# Designing an antibody against an Aeromonas DUF7079 protein

The target is a DUF7079 family protein from Aeromonas, possibly just one domain of it. Its binding site combines helical surfaces with loops.

Target sequence: MADQVTTKDLYEALSDIFIDNEVDYAHIASIARHFPLVHVEWVLFEWVAPICCTNGCSPVPPVWSGFQSELLWHDIQALLAKQKNAGLVMRFLFHLRGRCLRRVYADEWRTLSALLALE

The binder is an antibody Fv with a heavy chain (HC) and a light chain (LC), each numbered sequentially. Residues without a chain label belong to the target.

Starting binder: VH: QVQLVESGGGLIQPGGSLRLSCAASGFTISSYFMSWVRQAPGKGLEWVSVIYNGGLTYYADSVKGRFTISRDNSKNTLYLQMNSLRAEDTAVYYCARGIKRSTGLLYWGQGTLVTVSS VL: QSALTQPPSASGSPGQSVTISCTGTSSDIIPLGNVSWYQQHPGKAPKLMIYEVSKRSSGVPDRFSGSKSGNTASLTVSGLQAEDEADYYCSSYDPFDETTVFGGGTKLTVL

Backbone model:
């Protein structure tokens, strides 16, 4: 059990949803349970999924978890900065994409949410 | 039964330091989000800081760099170290425990008054 | 979201209903997040009434209800009673800053 769970740990854990292999939802939940549920949902669909989406949105290659974690962290920081500085039109487009991704990955979210409810 | 008891408030001069304590009973402090919320006399509530059960901490801009939230799990106690105190830090400081995985603050202490005055 | 706006006061007669609004800034296209409502009587600590927009905290009467539409959350107190006279605060979570913000508060007067 990690005594100190970081935001970077959350990003990496959620990115595992988008790998080609079988997803270890129990591990993802073990990290995600340390954050508010609304924050986990937001990070997944507004930050991680846009970068890691396998449906042609973002090809995330199979890499060492440490190396992939650093690239993911930097890409999310860049996206977050872009979102913070975005005008109203761009904020609307980001939100629309987030709604689309919630529909596309609804089953994955349902699976993770069920585990988070178990405590 | 859940109980939160704040202590450590008092009168202090600007520029001084003070450490608030919040003794928790009826639950394990590291399993919940723990927050400090303050209220200046006659004013509204102002969120100050949170420590998540995973150990991450966040601060309001008005206190960032001056205040440090921490906990001692062996004593089941939450702390707020307040440095470089200013007159505008004068307030009743509440310790509060969140609902599990939610941002709602369900249990509150009775507060401890900090007065920063020359 | 950098601020939550509440009316400074609201009033109603016993038995009536009153609604207190809580609005995020107009520059924010991101929907208002999970909203909580707190009741505070003079000299007392706040009491959580509503969390996650519409869920009542344990022991809170069902005449307190919460809702959200767009960027505005609302607390409705029906069947007003004298003990409902208090200050009411909304709060919301900001995912960009990972911080919580409170509204300025609404003083509810029962006439």
């Amino acid at each position: 059990m990690a005594d100190q769970v970081t935001t970077k740990d959350l990003y990496e854990a959620l990115s595992d949803i988008f790998i080609d292999n079988e997803v270890d939802y129990a591990h993802i939940a073990s990290i995600a349970r340390h954050f508010p549920l609304v924050h986990v949902e937001w990070v997944l669909f507004e930050w991680v999924a846009p970068i890691c989406c396998t449906n042609g949105c973002s090809p995330v290659p199979p890499v060492w978890s440490g190396f992939q974690s650093e690239l993911l962290w930097h890409d999310i920081q860049a996206l977050l900065a872009k979102q913070k500085n975005a005008g109203l039109v761009m904020r609307f487009l980001f939100h629309l994409r987030g709604r689309c991704l919630r529909r596309v990955y609804a089953d994955e979210w349902r699976t993770l949410s069920a585990l988070l409810a178990l405590e | 039964q859940v109980q939160l008891v704040e202590s450590g408030g008092g009168l202090i001069q600007p520029g001084g330091s003070l450490r608030l304590s919040c003794a928790a009973s009826g639950f394990t402090i590291s399993s919940y989000f723990m927050s400090w919320v303050r209220q200046a006399p006659g004013k509204g509530l102002e969120w100050v800081s949170v420590i998540y059960n995973g150990g991450l901490t966040y601060y309001a801009d008005s206190v960032k760099g001056r205040f440090t939230i921490s906990r001692d799990n062996s004593k089941n106690t939450l702390y707020l170290q307040m440095n470089s105190l200013r007159a505008e830090d004068t307030a009743v400081y509440y310790c509060a425990r969140g609902i599990k995985r939610s941002t709602g603050l369900l249990y509150w202490g009775q507060g401890t008054l900090v007065t920063v005055s020359s | 979201q950098s601020a939550l706006t509440q009316p400074p006061s609201a009033s109603g007669s016993p038995g009536q209903s009153v609604t207190i609004s809580c609005t995020g800034t107009s520059s924010d296209i991101i929907p208002l997040g999970n909203v909580s409502w707190y009741q505070q009587h003079p000299g007392k600590a706040p009491k959580l009434m509503i969390y996650e927009v519409s869920k009542r905290s344990s022991g809170v009467p069902d005449r307190f209800s919460g809702s959200k539409s767009g960027n505005t959350a609302s607390l409705t107190v029906s069947g007003l009673q004298a003990e409902d006279e208090a200050d009411y605060y909304c709060s919301s979570y900001d995912p960009f800053d990972e911080t919580t913000v409170f509204g300025g508060g609404t003083k509810l007067t029962v006439l």

Every structure and binding outcome here is computed rather than measured. Each design is compared with the reference, the best design so far.

## Design 1

Does replacing Y with I at HC position 52 reduce affinity?

Result: Yes, predicted affinity falls sharply. HC Y52, in CDR-H2, rests against P36, whereas the variant has no reliable pose. Aromatic rings stack well on proline, and branched isoleucine probably cannot reproduce that fit.

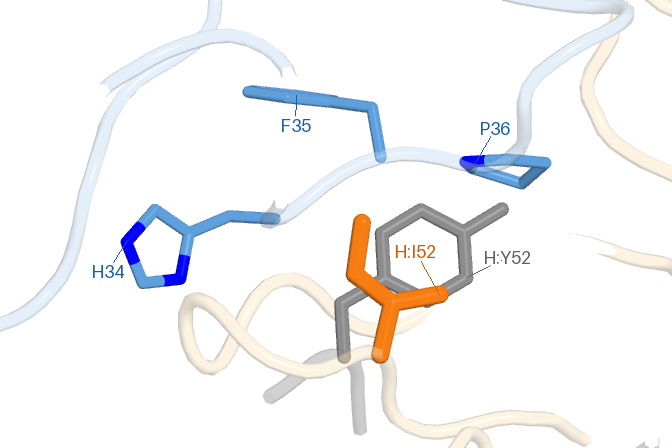
Y to I at HC 52 near H34, F35 and P36, with the old side chain gray, the new one orange and target residues blue. In every panel, a dashed line is a polar contact in that particular model; the description keeps to bonds found in a majority of the models.

## Design 2

Which binds more strongly, the reference or a design with Y to T at HC position 52 and F to T at LC position 96?

Result: The reference, by a wide predicted margin. HC Y52 covers P36, while LC F96, in CDR-L3, lies against W47, L80, Q83 and K84. No convincing pose remains. Small, polar threonines plausibly leave both patches uncovered, though their effects cannot be separated.

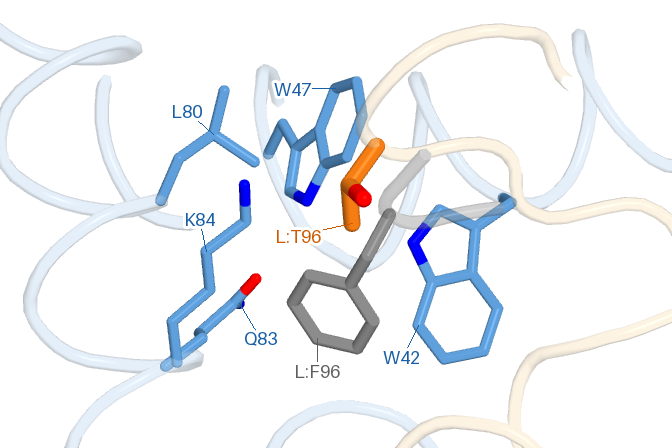
F to T at LC 96, with W42, W47, L80, Q83 and K84.

## Design 3

Is Y to L at LC position 93 worth making?

Result: Probably not; binding is predicted to fall. LC Y93, in CDR-L3, touches V38 and H39 and hydrogen-bonds to the latter. Leucine has neither ring nor hydroxyl, and the uncertain pose cannot show which loss matters.

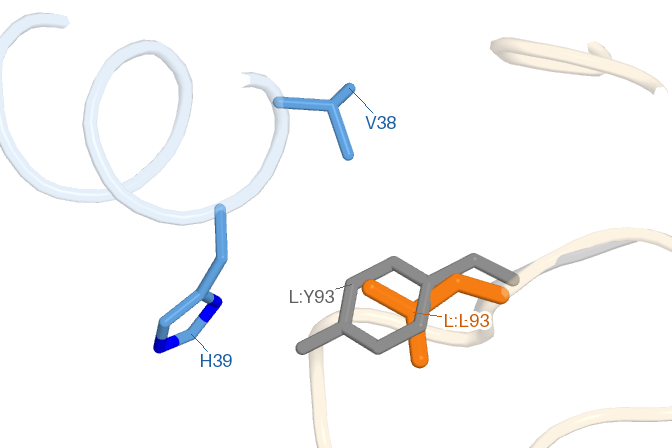
Y to L at LC 93, with V38 and H39.

## Design 4

What would you expect from F to P at HC position 33?

Result: Expect weaker binding. HC F33, in CDR-H1, spans H34, F35 and P36, but the variant finds no dependable placement. Proline offers less surface and constrains the backbone, either of which could be responsible.

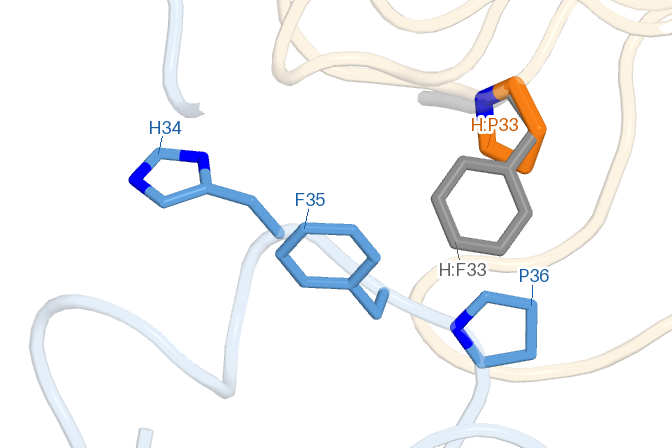
F to P at HC 33, with H34, F35 and P36.

## Design 5

True or false: Y to F at LC position 93 loosens binding.

Result: False; predicted binding is roughly equal, and the reference stays. Phenylalanine still meets V38 and H39, without the hydrogen bond. Together with the leucine design, this suggests that the ring matters more than the hydroxyl.

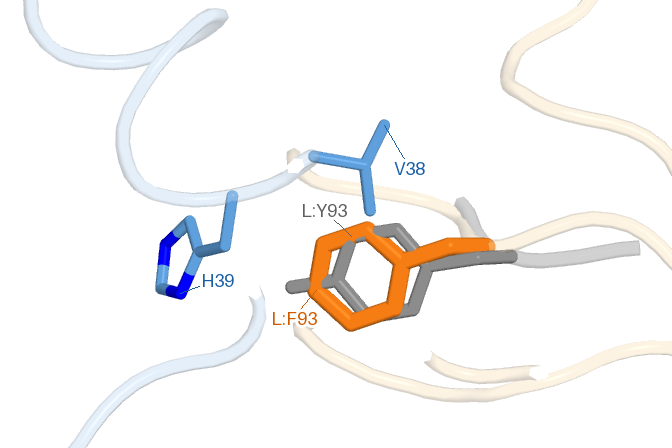
Y to F at LC 93, with V38 and H39.

## Design 6

Does N to T at LC position 34 reduce affinity?

Result: No, modelled affinity seems steady, so the reference stands. Threonine, similarly small and polar, keeps this CDR-L1 contact with V38. HC R101 gains a hydrogen bond to the E119 backbone, perhaps offsetting lost contacts of LC S27 with R91 and LC I30 with W42.

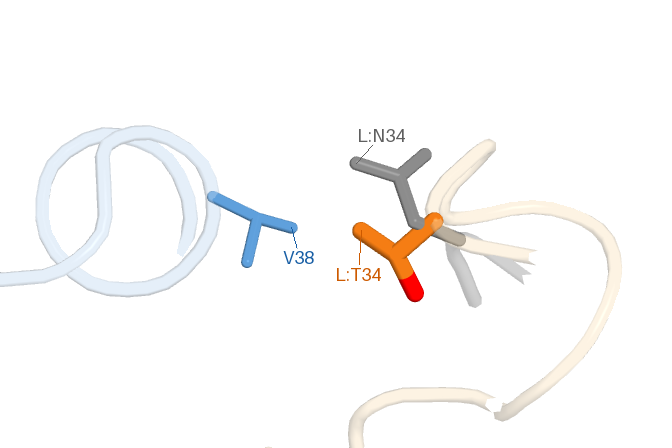
N to T at LC 34, beside V38.

## Design 7

Rank Y to W at HC position 52 plus Y to G at LC position 93 against the reference.

Result: The reference is predicted to bind far more strongly. The tyrosines contact P36 and the V38–H39 pair respectively, and the variant has no trustworthy pose. Glycine removes an apparently important ring, so tryptophan cannot be judged separately.

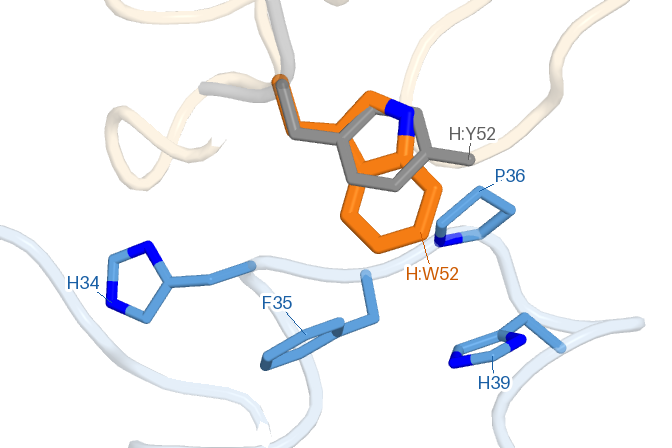
Y to W at HC 52, with H34, F35, P36 and H39.

## Design 8

Is G to S at HC position 98 worthwhile?

Result: Probably, yes. A gain in binding is predicted, and this becomes the reference. Neither residue at this CDR-H3 position makes a lasting target contact, though the LC P95 backbone gains a hydrogen bond to H39. Serine may restrain the loop, but the contacts do not establish a cause.

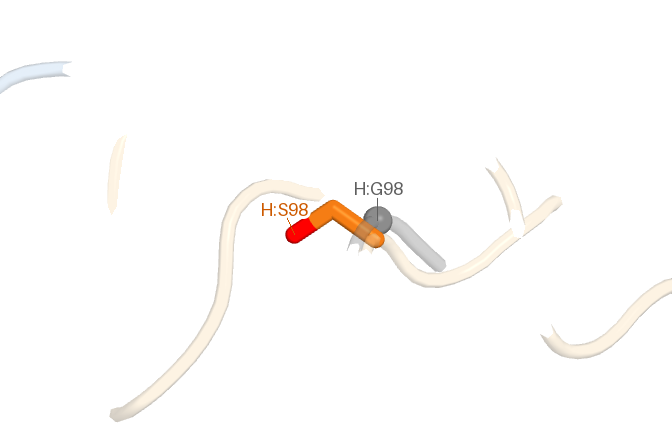
G to S at HC 98, with no target residue close enough to draw.

## Design 9

What should follow from F to Q at LC position 96 with E to T at LC position 98?

Result: Binding is expected to weaken. LC F96 now reaches W42, W47, L80, Q83 and K84, of which glutamine retains only W42. Threonine merely grazes H39, losing glutamate's hydrogen bond. Contacts of LC Y93 with P36 and LC P95 with H39 also disappear. Reduced coverage at either position could explain the decline.

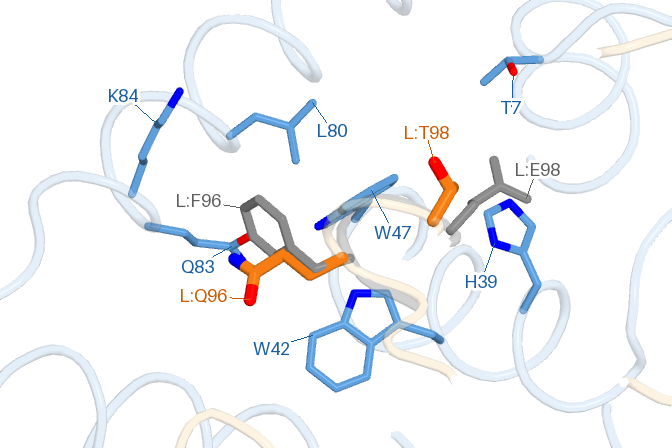
F to Q at LC 96 and E to T at LC 98, with T7, H39, W42, W47, L80, Q83 and K84.

## Design 10

True or false: P to M at LC position 31 makes binding less tight.

Result: True, and the predicted loss is large. LC P31, in CDR-L1, sits against W42, while methionine holds no stable contact. HC Y52 also loses F35, LC Y93 loses P36, and LC P95 loses its bond to H39. Proline probably both shapes the loop and complements the tryptophan ring.

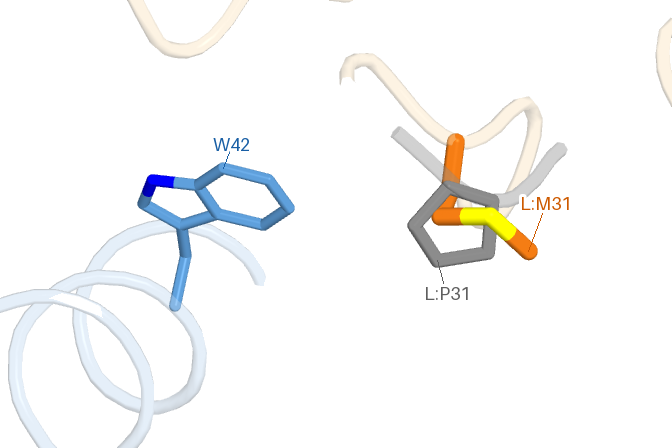
P to M at LC 31, beside W42.

## Design 11

Does G to L at LC position 33 lower affinity?

Result: No, predicted affinity rises, making this the new reference. Glycine has no persistent contact here in CDR-L1, whereas leucine reaches V38 and W42. Covering these hydrophobic residues apparently outweighs losing the hydrogen bonds from HC G54 to V5 and LC P95 to H39, and the contact of LC Y93 with P36.

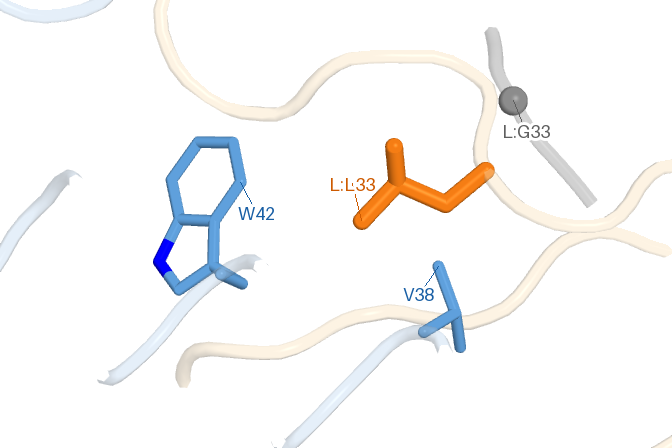
G to L at LC 33, with V38 and W42.

## Design 12

Which binds more strongly, the reference or a design with N to I at LC position 34?

Result: The reference is predicted to be much stronger. Isoleucine still touches V38, but LC Y93 loses V38, and LC P31 and F96 lose W42. LC I30 regains W42 and HC G54 its backbone bond to V5, apparently without compensating. Since threonine was tolerated earlier, isoleucine's extra bulk may disturb its neighbours, which now include LC L33.

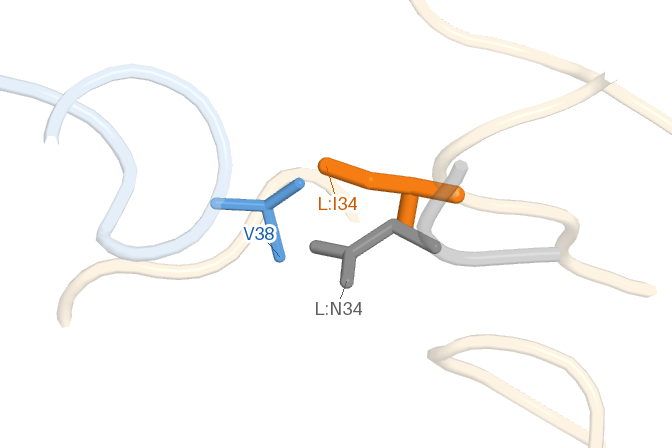
N to I at LC 34, beside V38.

## Design 13

Are Y to P at HC position 52 and F to R at LC position 96 worth making together?

Result: Probably not; predicted binding drops steeply. The original rings cover F35 and P36, and the patch around W47, respectively. The variant cannot be placed with confidence. Proline may distort CDR-H2, and arginine brings positive charge near K84, but neither effect is isolated.

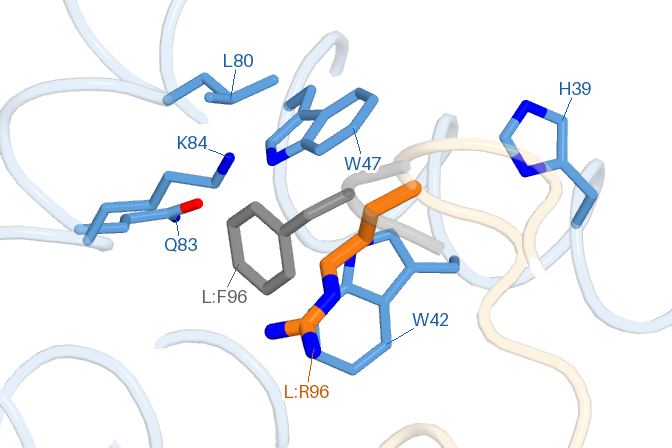
F to R at LC 96, laid onto the earlier design's pose, with H39, W42, W47, L80, Q83 and K84.

## Design 14

What would you expect from F to Y at LC position 96 with E to Q at LC position 98?

Result: Expect stronger binding, probably; both replacements enter the reference. Tyrosine preserves the ring's contacts with W42, W47, L80, Q83 and K84 and adds a hydrogen bond to Q83. Glutamine drops glutamate's charge while still touching and hydrogen-bonding to H39. Either change, or both, could supply the gain.

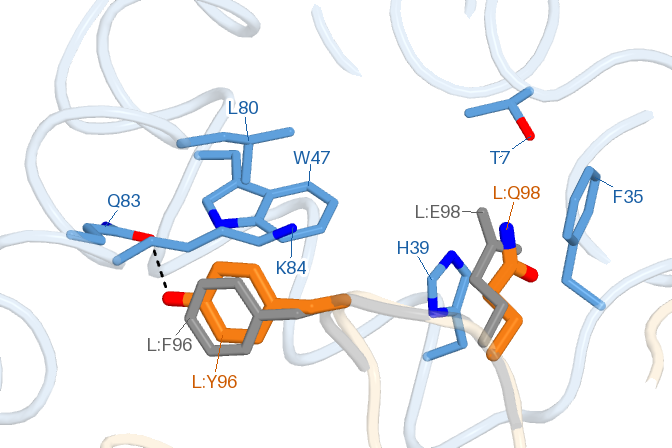
F to Y at LC 96 and E to Q at LC 98, with T7, F35, H39, W47, L80, Q83 and K84.

## Design 15

True or false: S to D at HC position 31 weakens binding.

Result: False; computed binding is about equal, and the reference is kept. Neither side chain at this CDR-H1 position consistently engages the target, so the added charge probably faces solvent.

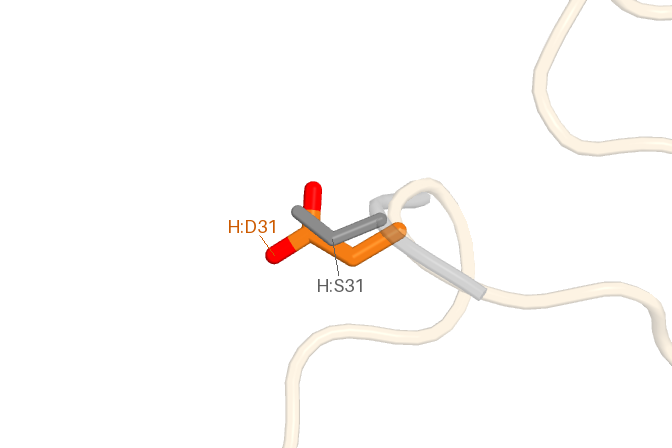
S to D at HC 31, with no target residue close enough to draw.

## Design 16

Does I to T at LC position 29 reduce affinity?

Result: No, predicted affinity holds, leaving the reference in place. Isoleucine, in CDR-L1, meets Q83, K84 and R91, while threonine keeps only R91. The lost contacts with these polar side chains seem to contribute little.

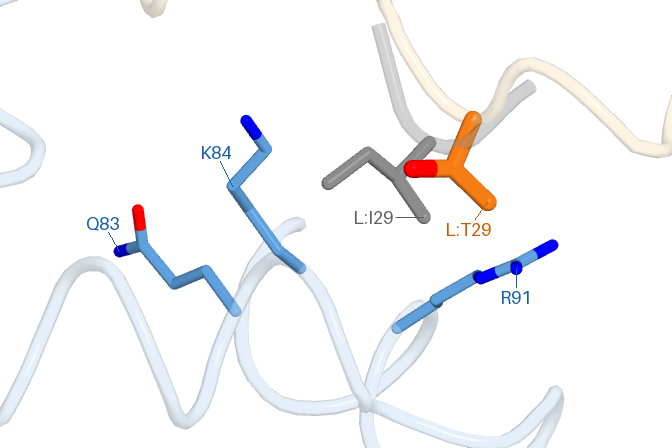
I to T at LC 29, with Q83, K84 and R91.

## Design 17

Rank N to H at HC position 53 plus Y to P at HC position 58 against the reference.

Result: They look equivalent in the predictions, so neither CDR-H2 replacement is kept. Histidine lies against H34 instead of hydrogen-bonding to it, and proline gives up tyrosine's faint contact with T7. HC L56 loses T6 and F35, and HC R101 its salt bridge to E119. Renewed contacts of HC G54 with V5 and LC Y93 with P36 may balance this.

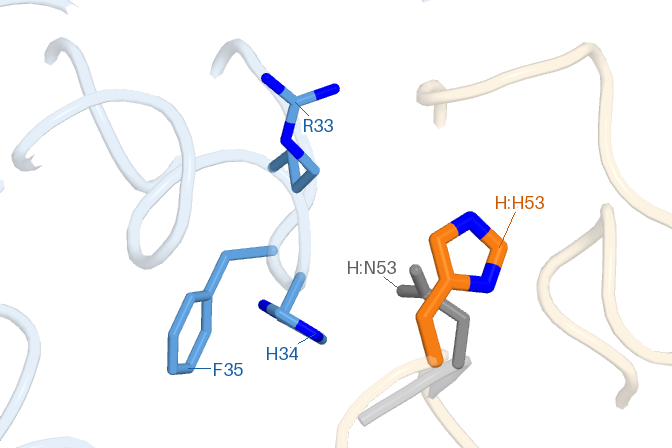
N to H at HC 53, with R33, H34 and F35.

## What the target wants

The best design is design 14, predicted to bind far better than the start, with a confidently modelled interface. It carries G to S at HC position 98 and, on LC, G to L at position 33, F to Y at position 96 and E to Q at position 98.

Final binder: VH: QVQLVESGGGLIQPGGSLRLSCAASGFTISSYFMSWVRQAPGKGLEWVSVIYNGGLTYYADSVKGRFTISRDNSKNTLYLQMNSLRAEDTAVYYCARSIKRSTGLLYWGQGTLVTVSS VL: QSALTQPPSASGSPGQSVTISCTGTSSDIIPLLNVSWYQQHPGKAPKLMIYEVSKRSSGVPDRFSGSKSGNTASLTVSGLQAEDEADYYCSSYDPYDQTTVFGGGTKLTVL

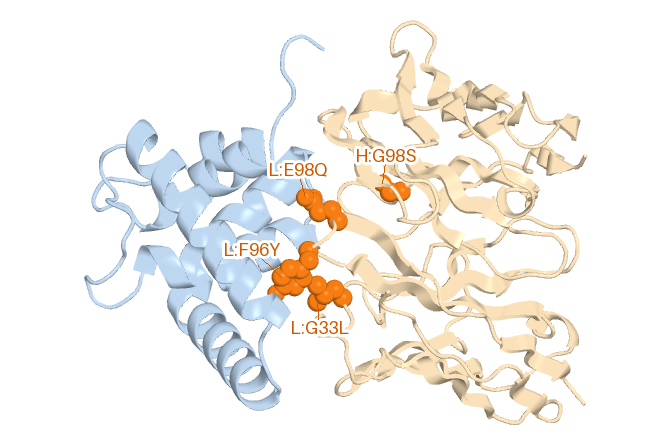
The final complex, with the target pale blue, the binder pale orange and side chains that differ from the start as orange spheres.

The predictions favor aromatic rings at HC 33 and 52 over the H34–P36 stretch, and at LC 93 against V38 and H39. Around V38 and W42, they favor proline at LC 31, leucine at LC 33 and a small polar residue at LC 34. Tyrosine at LC 96, covering W47 and L80 and bonding to Q83, is favored together with glutamine at LC 98 beside H39. Serine at HC 98 seems to help indirectly. HC R101 binds L37, L116 and E119 in the model, but its importance is untested.

HC 31 and LC 29 appear more forgiving. The predictions argue against removing the interface's aromatic rings, exchanging LC P31 for flexible methionine, or putting bulky isoleucine at LC 34 beside LC L33.